# Side-chain swaps in an antibody Fv against a Nevskiaceae glutaredoxin family protein

The starting design is an antibody Fv modelled against a glutaredoxin family protein from Nevskiaceae, or possibly one domain of it. All structures and changes in binding are computed, not measured. Numbering runs sequentially along each chain.

Target: MATADFILLGRPECHLCEDFEAELRAHWPADGALQLRVADVDDRGEWRMRYGARIPVLLDADGEVALEGRFDLQRWQAVCARVQNRGG

Starting design: VH: QVQLQQSGAELVKPGASVKLSCKASGYTFTGYFMNWVRQRPEQGLEWIGWIDPRDGETQYNEKFKGKATLTTDTSSSTAYMQLSRLTSEDSAVYFCARETELLPFSYWGQGTLVTVSA VL: DIVMTQSPATLSVTPGDRVSLSCRASQSIKNYLHWYQQKSHESPRLLIKYASELYSGIPSRFSGSGSGSDFTLSINSVEPEDVGVYYCQNDFGDGITFGAGTKLELK

Modelled complex:
């Protein structure tokens, strides 16, 4: 399995999380360069403690929050540009 | 670059306490949980607990509740573990290890040897 | 508590061998299973995260597979430098547990 570049944290039956994921996938780079894992925030105690009240939360490869709450296309595009430059 | 520098070896008597340190550098200390792991001679790894340096929240392996106390000093980017009421069963190497939300223990300290001897 | 059972306890190999190390969880841990290598007198080193994701800088001869409760670490051509103890680790839920380790040694 390829290493995930991002993890999207949410919960089952979280409509905001579902909407966020749908928007993220609709704007996901089509070339297969980035890998997304979707996970339940309650699967790890550390995630639940830090992010349980903040979901949906998108984390990058360094564990930093890339996006949260509402999907913002402009911020997502900036994140993608930053990742491609670091990939050098 | 990320570094976790642990305090030096300890030789202590049964019944005493010891406080071990793990000084972090190369990253934002409050951004990541610090974990502690015990390795007794010729044995495997045992998770002791973690601490969130941002607010001091902790979680302990039940075996170590009452034995280990985790704290941090954010001004010095240092995590601490106090081990109390030491017995020979506590003789071990103690590691600190950093995790992130995407990476389990990817950075480890060099370990601190604690020897409990009468 | 989730118990992690590793087998075999010791595996004696010749350089170039293809080897597999087993790790089994006492209940499903999804893919929250990680593999570490510890060489003599060193700190553990992360090899595989989330069952199958190779960590940065780890040689491609290492691979991981499995999900749920049965996991395997594979080395497709053992090198002499691979001697050490291999631990699996679970971090599903609120606790963290390690297997007892598999010692990899040269014949």

The heavy chain lies over the target helix bearing Glu46, Met49 and Arg50, with CDR-H3 reaching toward target Ile7 and Ala61. The light chain meets target Arg37, Asp43 and Arg44. Each mutant is built on and compared with the reference, the best design so far.

## 1. Heavy-chain Gly31 and light-chain Ile96

With heavy-chain Gly31 to Asn and light-chain Ile96 to Lys, we'd expect much stronger binding. Asn31 in CDR-H1 keeps the backbone hydrogen bond to target Arg50 and adds a bond to Glu64. In CDR-L3, isoleucine only grazes target Glu46, whereas lysine forms a salt bridge with it, despite lying near Arg44. Either new polar contact could explain the gain. This mutant becomes the reference.

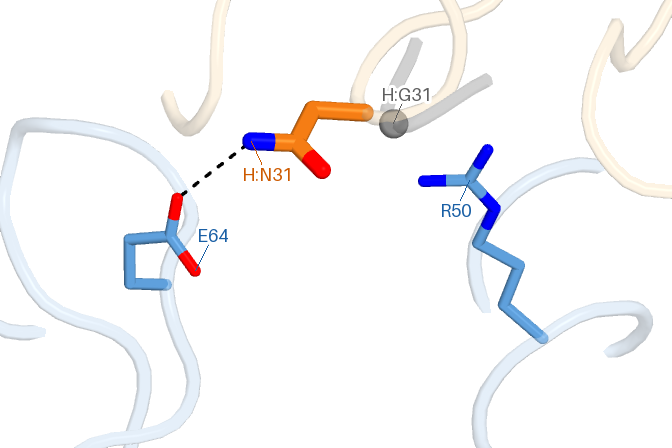
Heavy-chain Gly31 to Asn beside target Arg50 and Glu64, with the old side chain gray, the new one orange and target residues blue. The close-ups each come from a single predicted structure, whose polar contacts are dashed; a bond that most other predictions lack is treated as absent in the text.

## 2. Heavy-chain Asp52 and Glu99

With heavy-chain Asp52 to Phe and Glu99 to Asp, the Fv is predicted to bind about as before. Position 52 in CDR-H2 trades a salt bridge with target Arg50 for ring contact with Met49 and Arg50. Asp99 in CDR-H3 still pairs with target Arg44. Hydrogen bonds lost in CDR-H1 and gained in CDR-H3 may roughly cancel, and the reference stands.

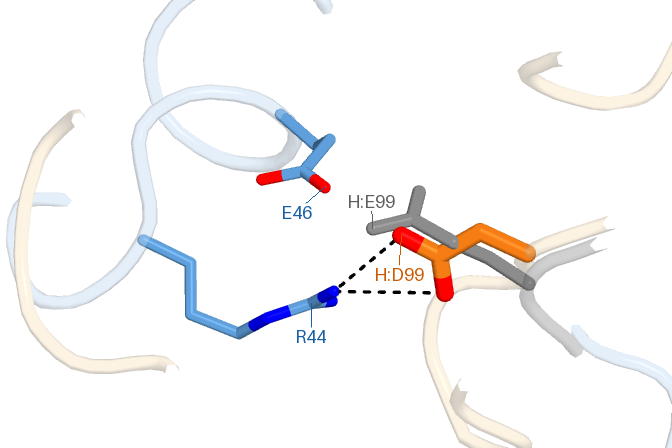
Heavy-chain Glu99 to Asp, with target Arg44 and Glu46.

## 3. Heavy-chain Leu102 and light-chain Asp91

After heavy-chain Leu102 to Asn and light-chain Asp91 to Gln, the predicted interaction is severely undermined. Leucine rests against target Ile7 and Ala61, a nonpolar patch that asparagine only skims. Gln91 reduces a salt bridge with target Arg44 to a hydrogen bond. Both losses are plausible causes, and neither swap is kept.

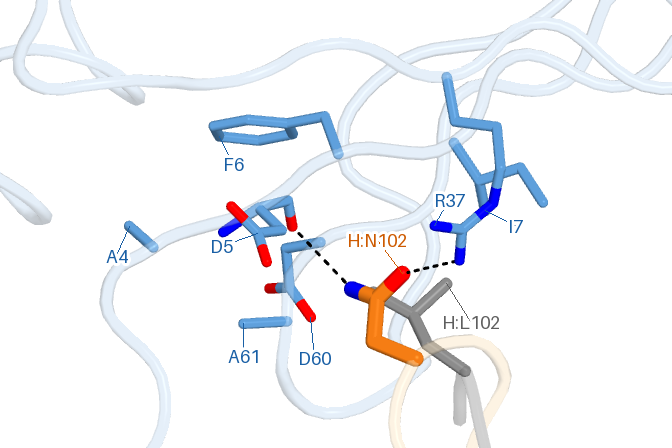
Heavy-chain Leu102 to Asn among target residues including Ile7 and Ala61.

## 4. Heavy-chain Glu99 and light-chain Ser52

With heavy-chain Glu99 to Arg and light-chain Ser52 to Leu, the modelled grip loosens. Arg99 gains a salt bridge to target Glu46 but faces the like charge of Arg44, the glutamate's partner. Light-chain position 52, already peripheral, has no steady contact as leucine. Crowding positive charge near target Arg44 may be the cost. Both swaps are dropped.

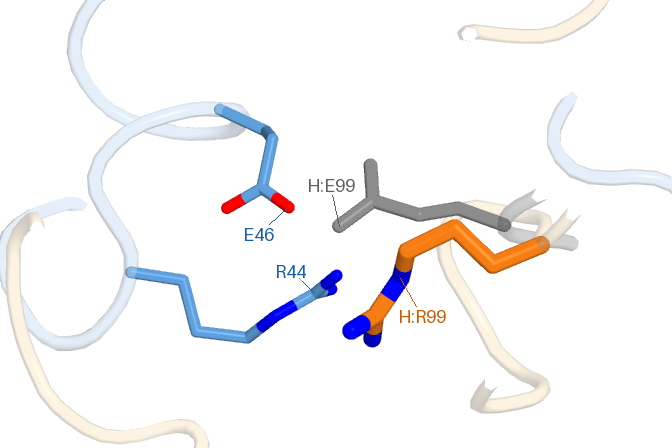
Heavy-chain Glu99 to Arg, with target Arg44 and Glu46.

## 5. Light-chain Phe92

For the light-chain Phe92 to Asp mutant, we'd expect weaker binding. The CDR-L3 ring lies against target Asp43, and the swap replaces that contact with a probably repulsive pairing of carboxylates. Phe92 stays.

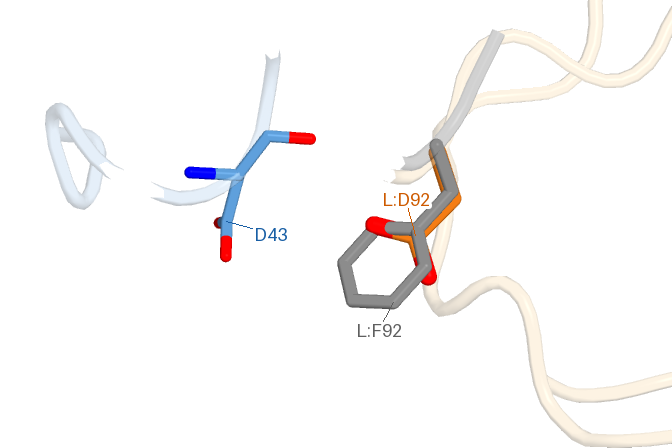
Light-chain Phe92 to Asp beside target Asp43.

## 6. Light-chain Gly93

With light-chain Gly93 to Val, predicted binding is about the same. Both residues hydrogen-bond backbone to backbone with target Asp43 and Gly45, so the side chain appears to add little. The reference keeps glycine.

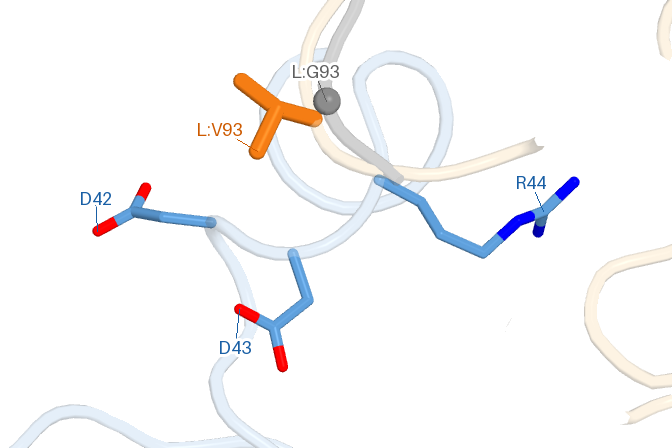
Light-chain Gly93 to Val near target Asp42, Asp43 and Arg44.

## 7. Light-chain Leu54

After light-chain Leu54 to Ile, the computed interaction is undisturbed. Both isomers merely brush the target's N-terminus around Thr3, probably too lightly for their shape to matter. The swap is not kept.

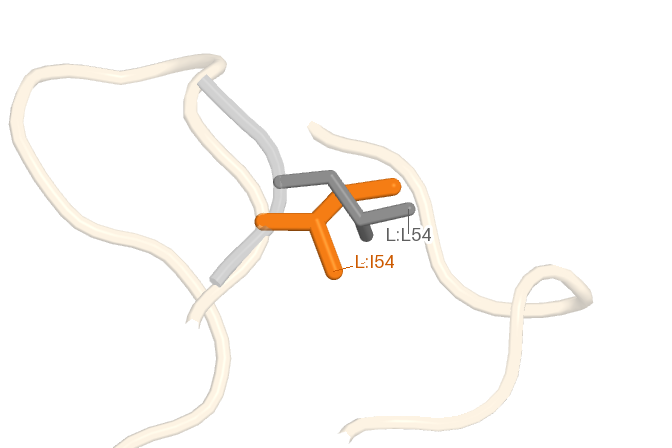
Light-chain Leu54 to Ile, with no target residue close enough to be drawn.

## 8. Heavy-chain Asn31 and light-chain Ser52

With heavy-chain Asn31 to Tyr and light-chain Ser52 to Met, the modelled grip neither tightens nor loosens. Tyr31 retains the backbone bond to target Arg50 and leans on Glu64 instead of hydrogen-bonding to it. Met52 settles against target Met1, which serine scarcely reaches. The added surface may offset the lost bond, and the reference is unchanged.

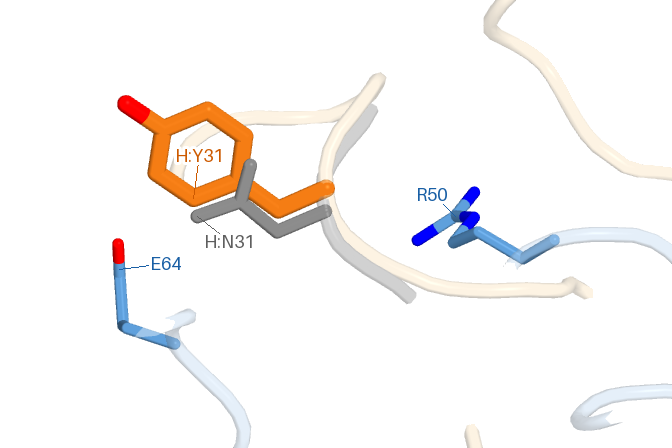
Heavy-chain Asn31 to Tyr, with target Arg50 and Glu64.

## 9. Heavy-chain Glu101

For the heavy-chain Glu101 to Pro mutant, we'd expect stronger binding. In the reference, this CDR-H3 glutamate has only target Gly63 to rest on. Proline contacts target Tyr51 and Leu59, with a backbone hydrogen bond to Trp47, while neighbouring heavy-chain Thr100 gains contacts with target Ala61 and Asp62. A nonpolar ring probably suits this hydrophobic site and may steady the loop. Pro101 joins the reference.

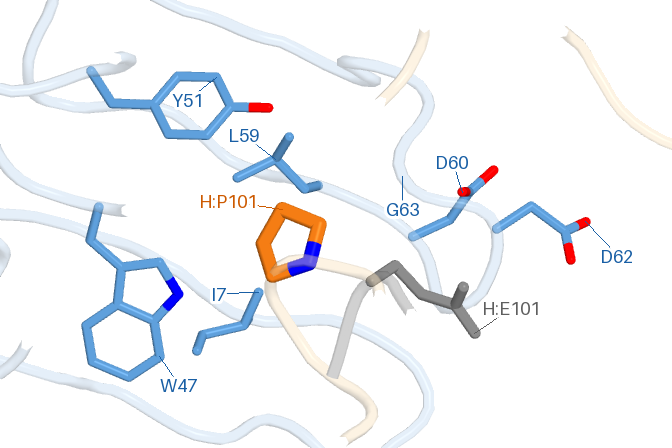
Heavy-chain Glu101 to Pro among target residues including Trp47, Tyr51, Leu59 and Gly63.

## 10. Heavy-chain Asp52 and Leu102

With heavy-chain Asp52 to Leu and Leu102 to Tyr, the Fv is predicted to bind less avidly. Position 52 moves from slight contact with target Arg50 to resting on Met49, and nearby residues lose their hold on Arg50. Leu102 spans target Ala4 through Ile7 plus Ala61, but tyrosine retains only Ala61, suggesting the larger ring fits poorly. Neither swap is kept.

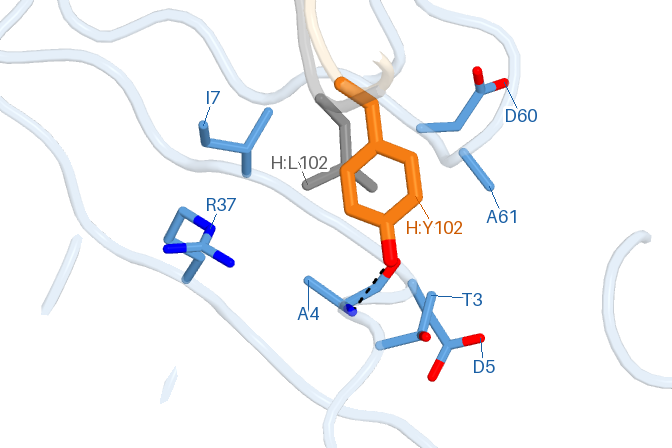
Heavy-chain Leu102 to Tyr, with target residues including Ala4, Ile7 and Ala61.

## 11. Heavy-chain Tyr32 and Glu99

After heavy-chain Tyr32 to Ala and Glu99 to Leu, the predicted interaction is essentially undisturbed. Ala32 gives up contact with target Tyr51. Leu99 loses the salt bridge to target Arg44 but lies against Glu46 without a charge conflict. New contacts, including a salt bridge from heavy-chain Arg98 to target Asp62, may compensate. The reference stands.

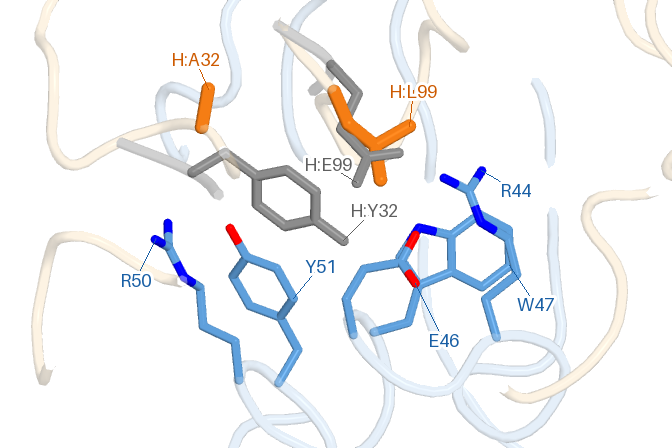
Heavy-chain Tyr32 to Ala and Glu99 to Leu, with target Arg44, Glu46, Trp47, Arg50 and Tyr51.

## 12. Light-chain Tyr50 and Lys96

With light-chain Tyr50 to Ala and Lys96 to Arg, the modelled grip loosens. Alanine in CDR-L2 hardly reaches target Arg37, which the tyrosine rests against. Arg96 loses the salt bridge to target Glu46 yet remains near Arg44, suggesting that positive charge here helps only when it finds its partner. Either swap could be responsible, and both are dropped.

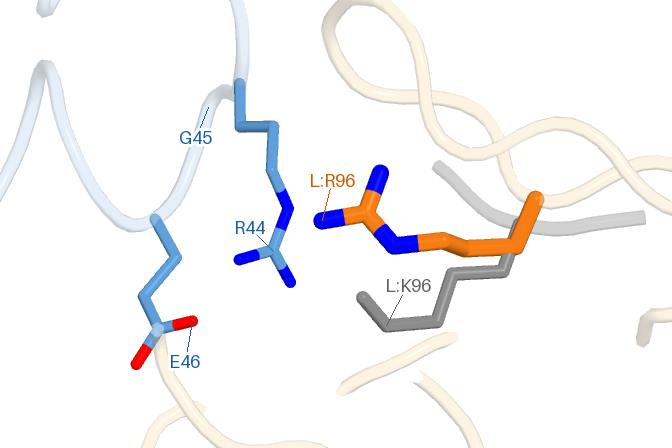
Light-chain Lys96 to Arg, with target Arg44, Gly45 and Glu46.

## 13. Light-chain Lys49

For the light-chain Lys49 to Tyr mutant, we'd expect binding on par with the reference. This framework position loses a hydrogen bond to target Thr3. CDR-H3 also sheds some contacts, while light-chain Tyr50 gains one with target Trp47, perhaps balancing the losses. Lys49 stays.

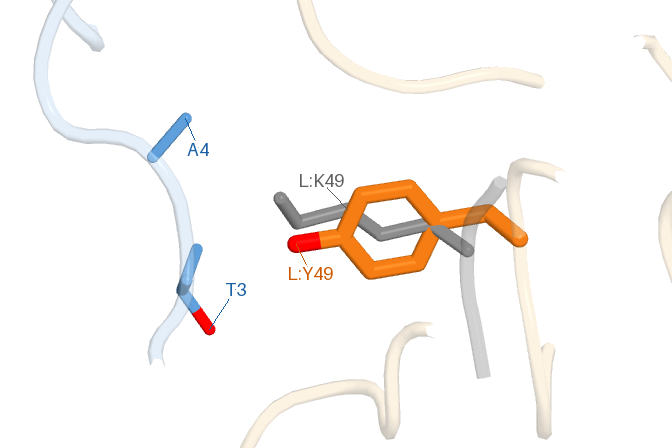
Light-chain Lys49 to Tyr near target Thr3 and Ala4.

## 14. Heavy-chain Asp52 and light-chain Tyr50

With heavy-chain Asp52 to Gln and light-chain Tyr50 to Gln, predicted avidity falls. Gln52, like the aspartate, makes only glancing contact, but nearby heavy-chain contacts with target Arg50 and Glu64 disappear. Gln50 largely loses touch with target Arg37, as alanine does, which hints that the ring matters. Neither swap is kept.

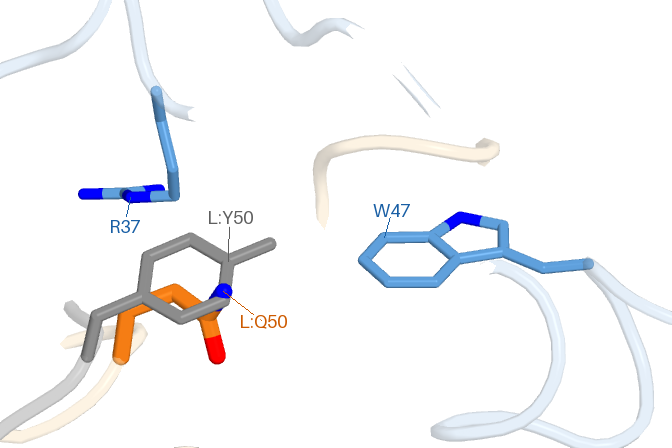
Light-chain Tyr50 to Gln, with target Arg37 and Trp47.

## 15. Heavy-chain Arg54 and light-chain Asp94

After heavy-chain Arg54 to Glu and light-chain Asp94 to Tyr, the computed interaction is about as strong as before. Glu54 turns a like-charge approach to target Arg50 into a salt bridge. Tyr94 gives up a salt bridge with target Arg48 to lie on Gly45. The two effects may cancel, and the reference is unchanged.

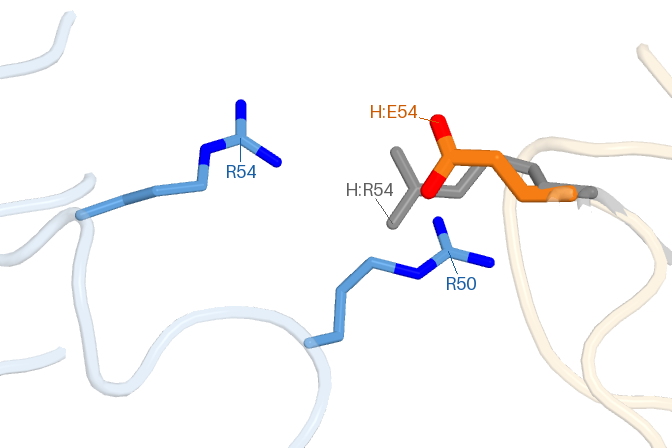
Heavy-chain Arg54 to Glu, with target Arg50 and Arg54.

## 16. Light-chain Tyr32

With light-chain Tyr32 to Arg, the predicted grip loosens. This CDR-L1 tyrosine hydrogen-bonds to target Asp43 and nestles against Asp43, Arg44 and Trp47. Arginine still touches the latter two, but loses Asp43 and brings like charge to Arg44, both likely penalties. Tyr32 stays.

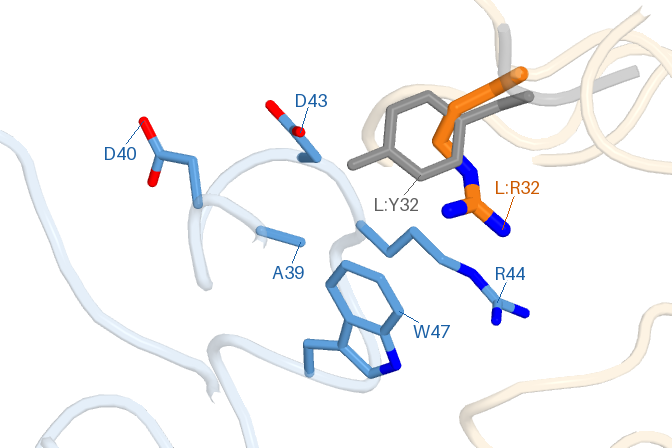
Light-chain Tyr32 to Arg among target residues including Asp43, Arg44 and Trp47.

## 17. Heavy-chain Tyr32 and light-chain Asn31

With heavy-chain Tyr32 to Gly and light-chain Asn31 to Asp, we'd expect stronger binding. Gly32 exchanges contact with target Tyr51 for a backbone hydrogen bond to Arg50. Asp31 converts a faint contact with target Arg37 into a salt bridge, and light-chain Tyr50 gains a hydrogen bond to target Arg44. Better pairing of these arginines plausibly explains the gain, though the swaps' shares are unresolved. Both are kept.

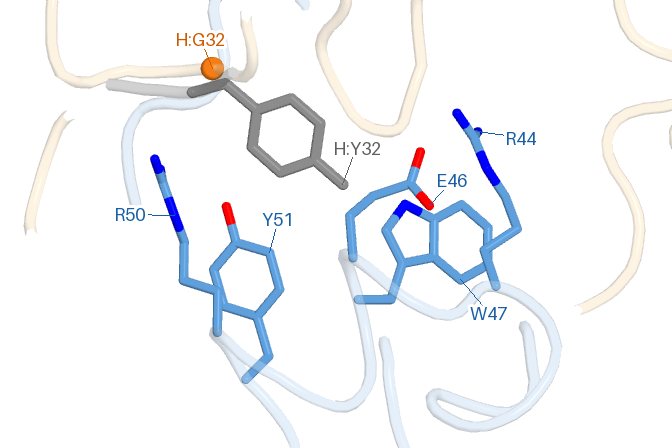
Heavy-chain Tyr32 to Gly, with target residues including Arg50 and Tyr51.

## What the predictions favor

Mutant 17 is the best design overall, predicted to bind far more strongly than the start, with a confidently modelled interface. It carries heavy-chain Asn31, Gly32 and Pro101 and light-chain Asp31 and Lys96.

Final design: VH: QVQLQQSGAELVKPGASVKLSCKASGYTFTNGFMNWVRQRPEQGLEWIGWIDPRDGETQYNEKFKGKATLTTDTSSSTAYMQLSRLTSEDSAVYFCARETPLLPFSYWGQGTLVTVSA VL: DIVMTQSPATLSVTPGDRVSLSCRASQSIKDYLHWYQQKSHESPRLLIKYASELYSGIPSRFSGSGSGSDFTLSINSVEPEDVGVYYCQNDFGDGKTFGAGTKLELK

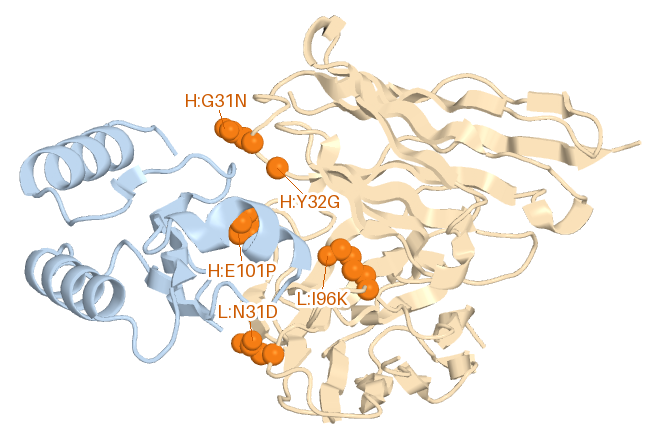
The final complex, with the target pale blue, the binder pale orange and side chains that differ from the start as orange spheres.

The predictions favor a nonpolar CDR-H3 tip, with heavy-chain Pro101 at target Trp47 and Leu102 across Ile7 and Ala61. Around it, they favor matched charges: light-chain Asp31 for target Arg37, Asp91 for Arg44 and Lys96 for Glu46. Target Arg50 takes backbone hydrogen bonds from CDR-H1. Aromatic rings suit light-chain positions 32 and 92 near target Asp43, and probably position 50 against Arg37. Apart from Pro101 and the rings at light-chain 32 and 92, these preferences rest on paired swaps.

The models argue against an acid beside target Asp43, arginines crowding target Arg44, and probably a polar or bulky replacement for heavy-chain Leu102. Swaps facing the target's N-terminus offer no predicted gain.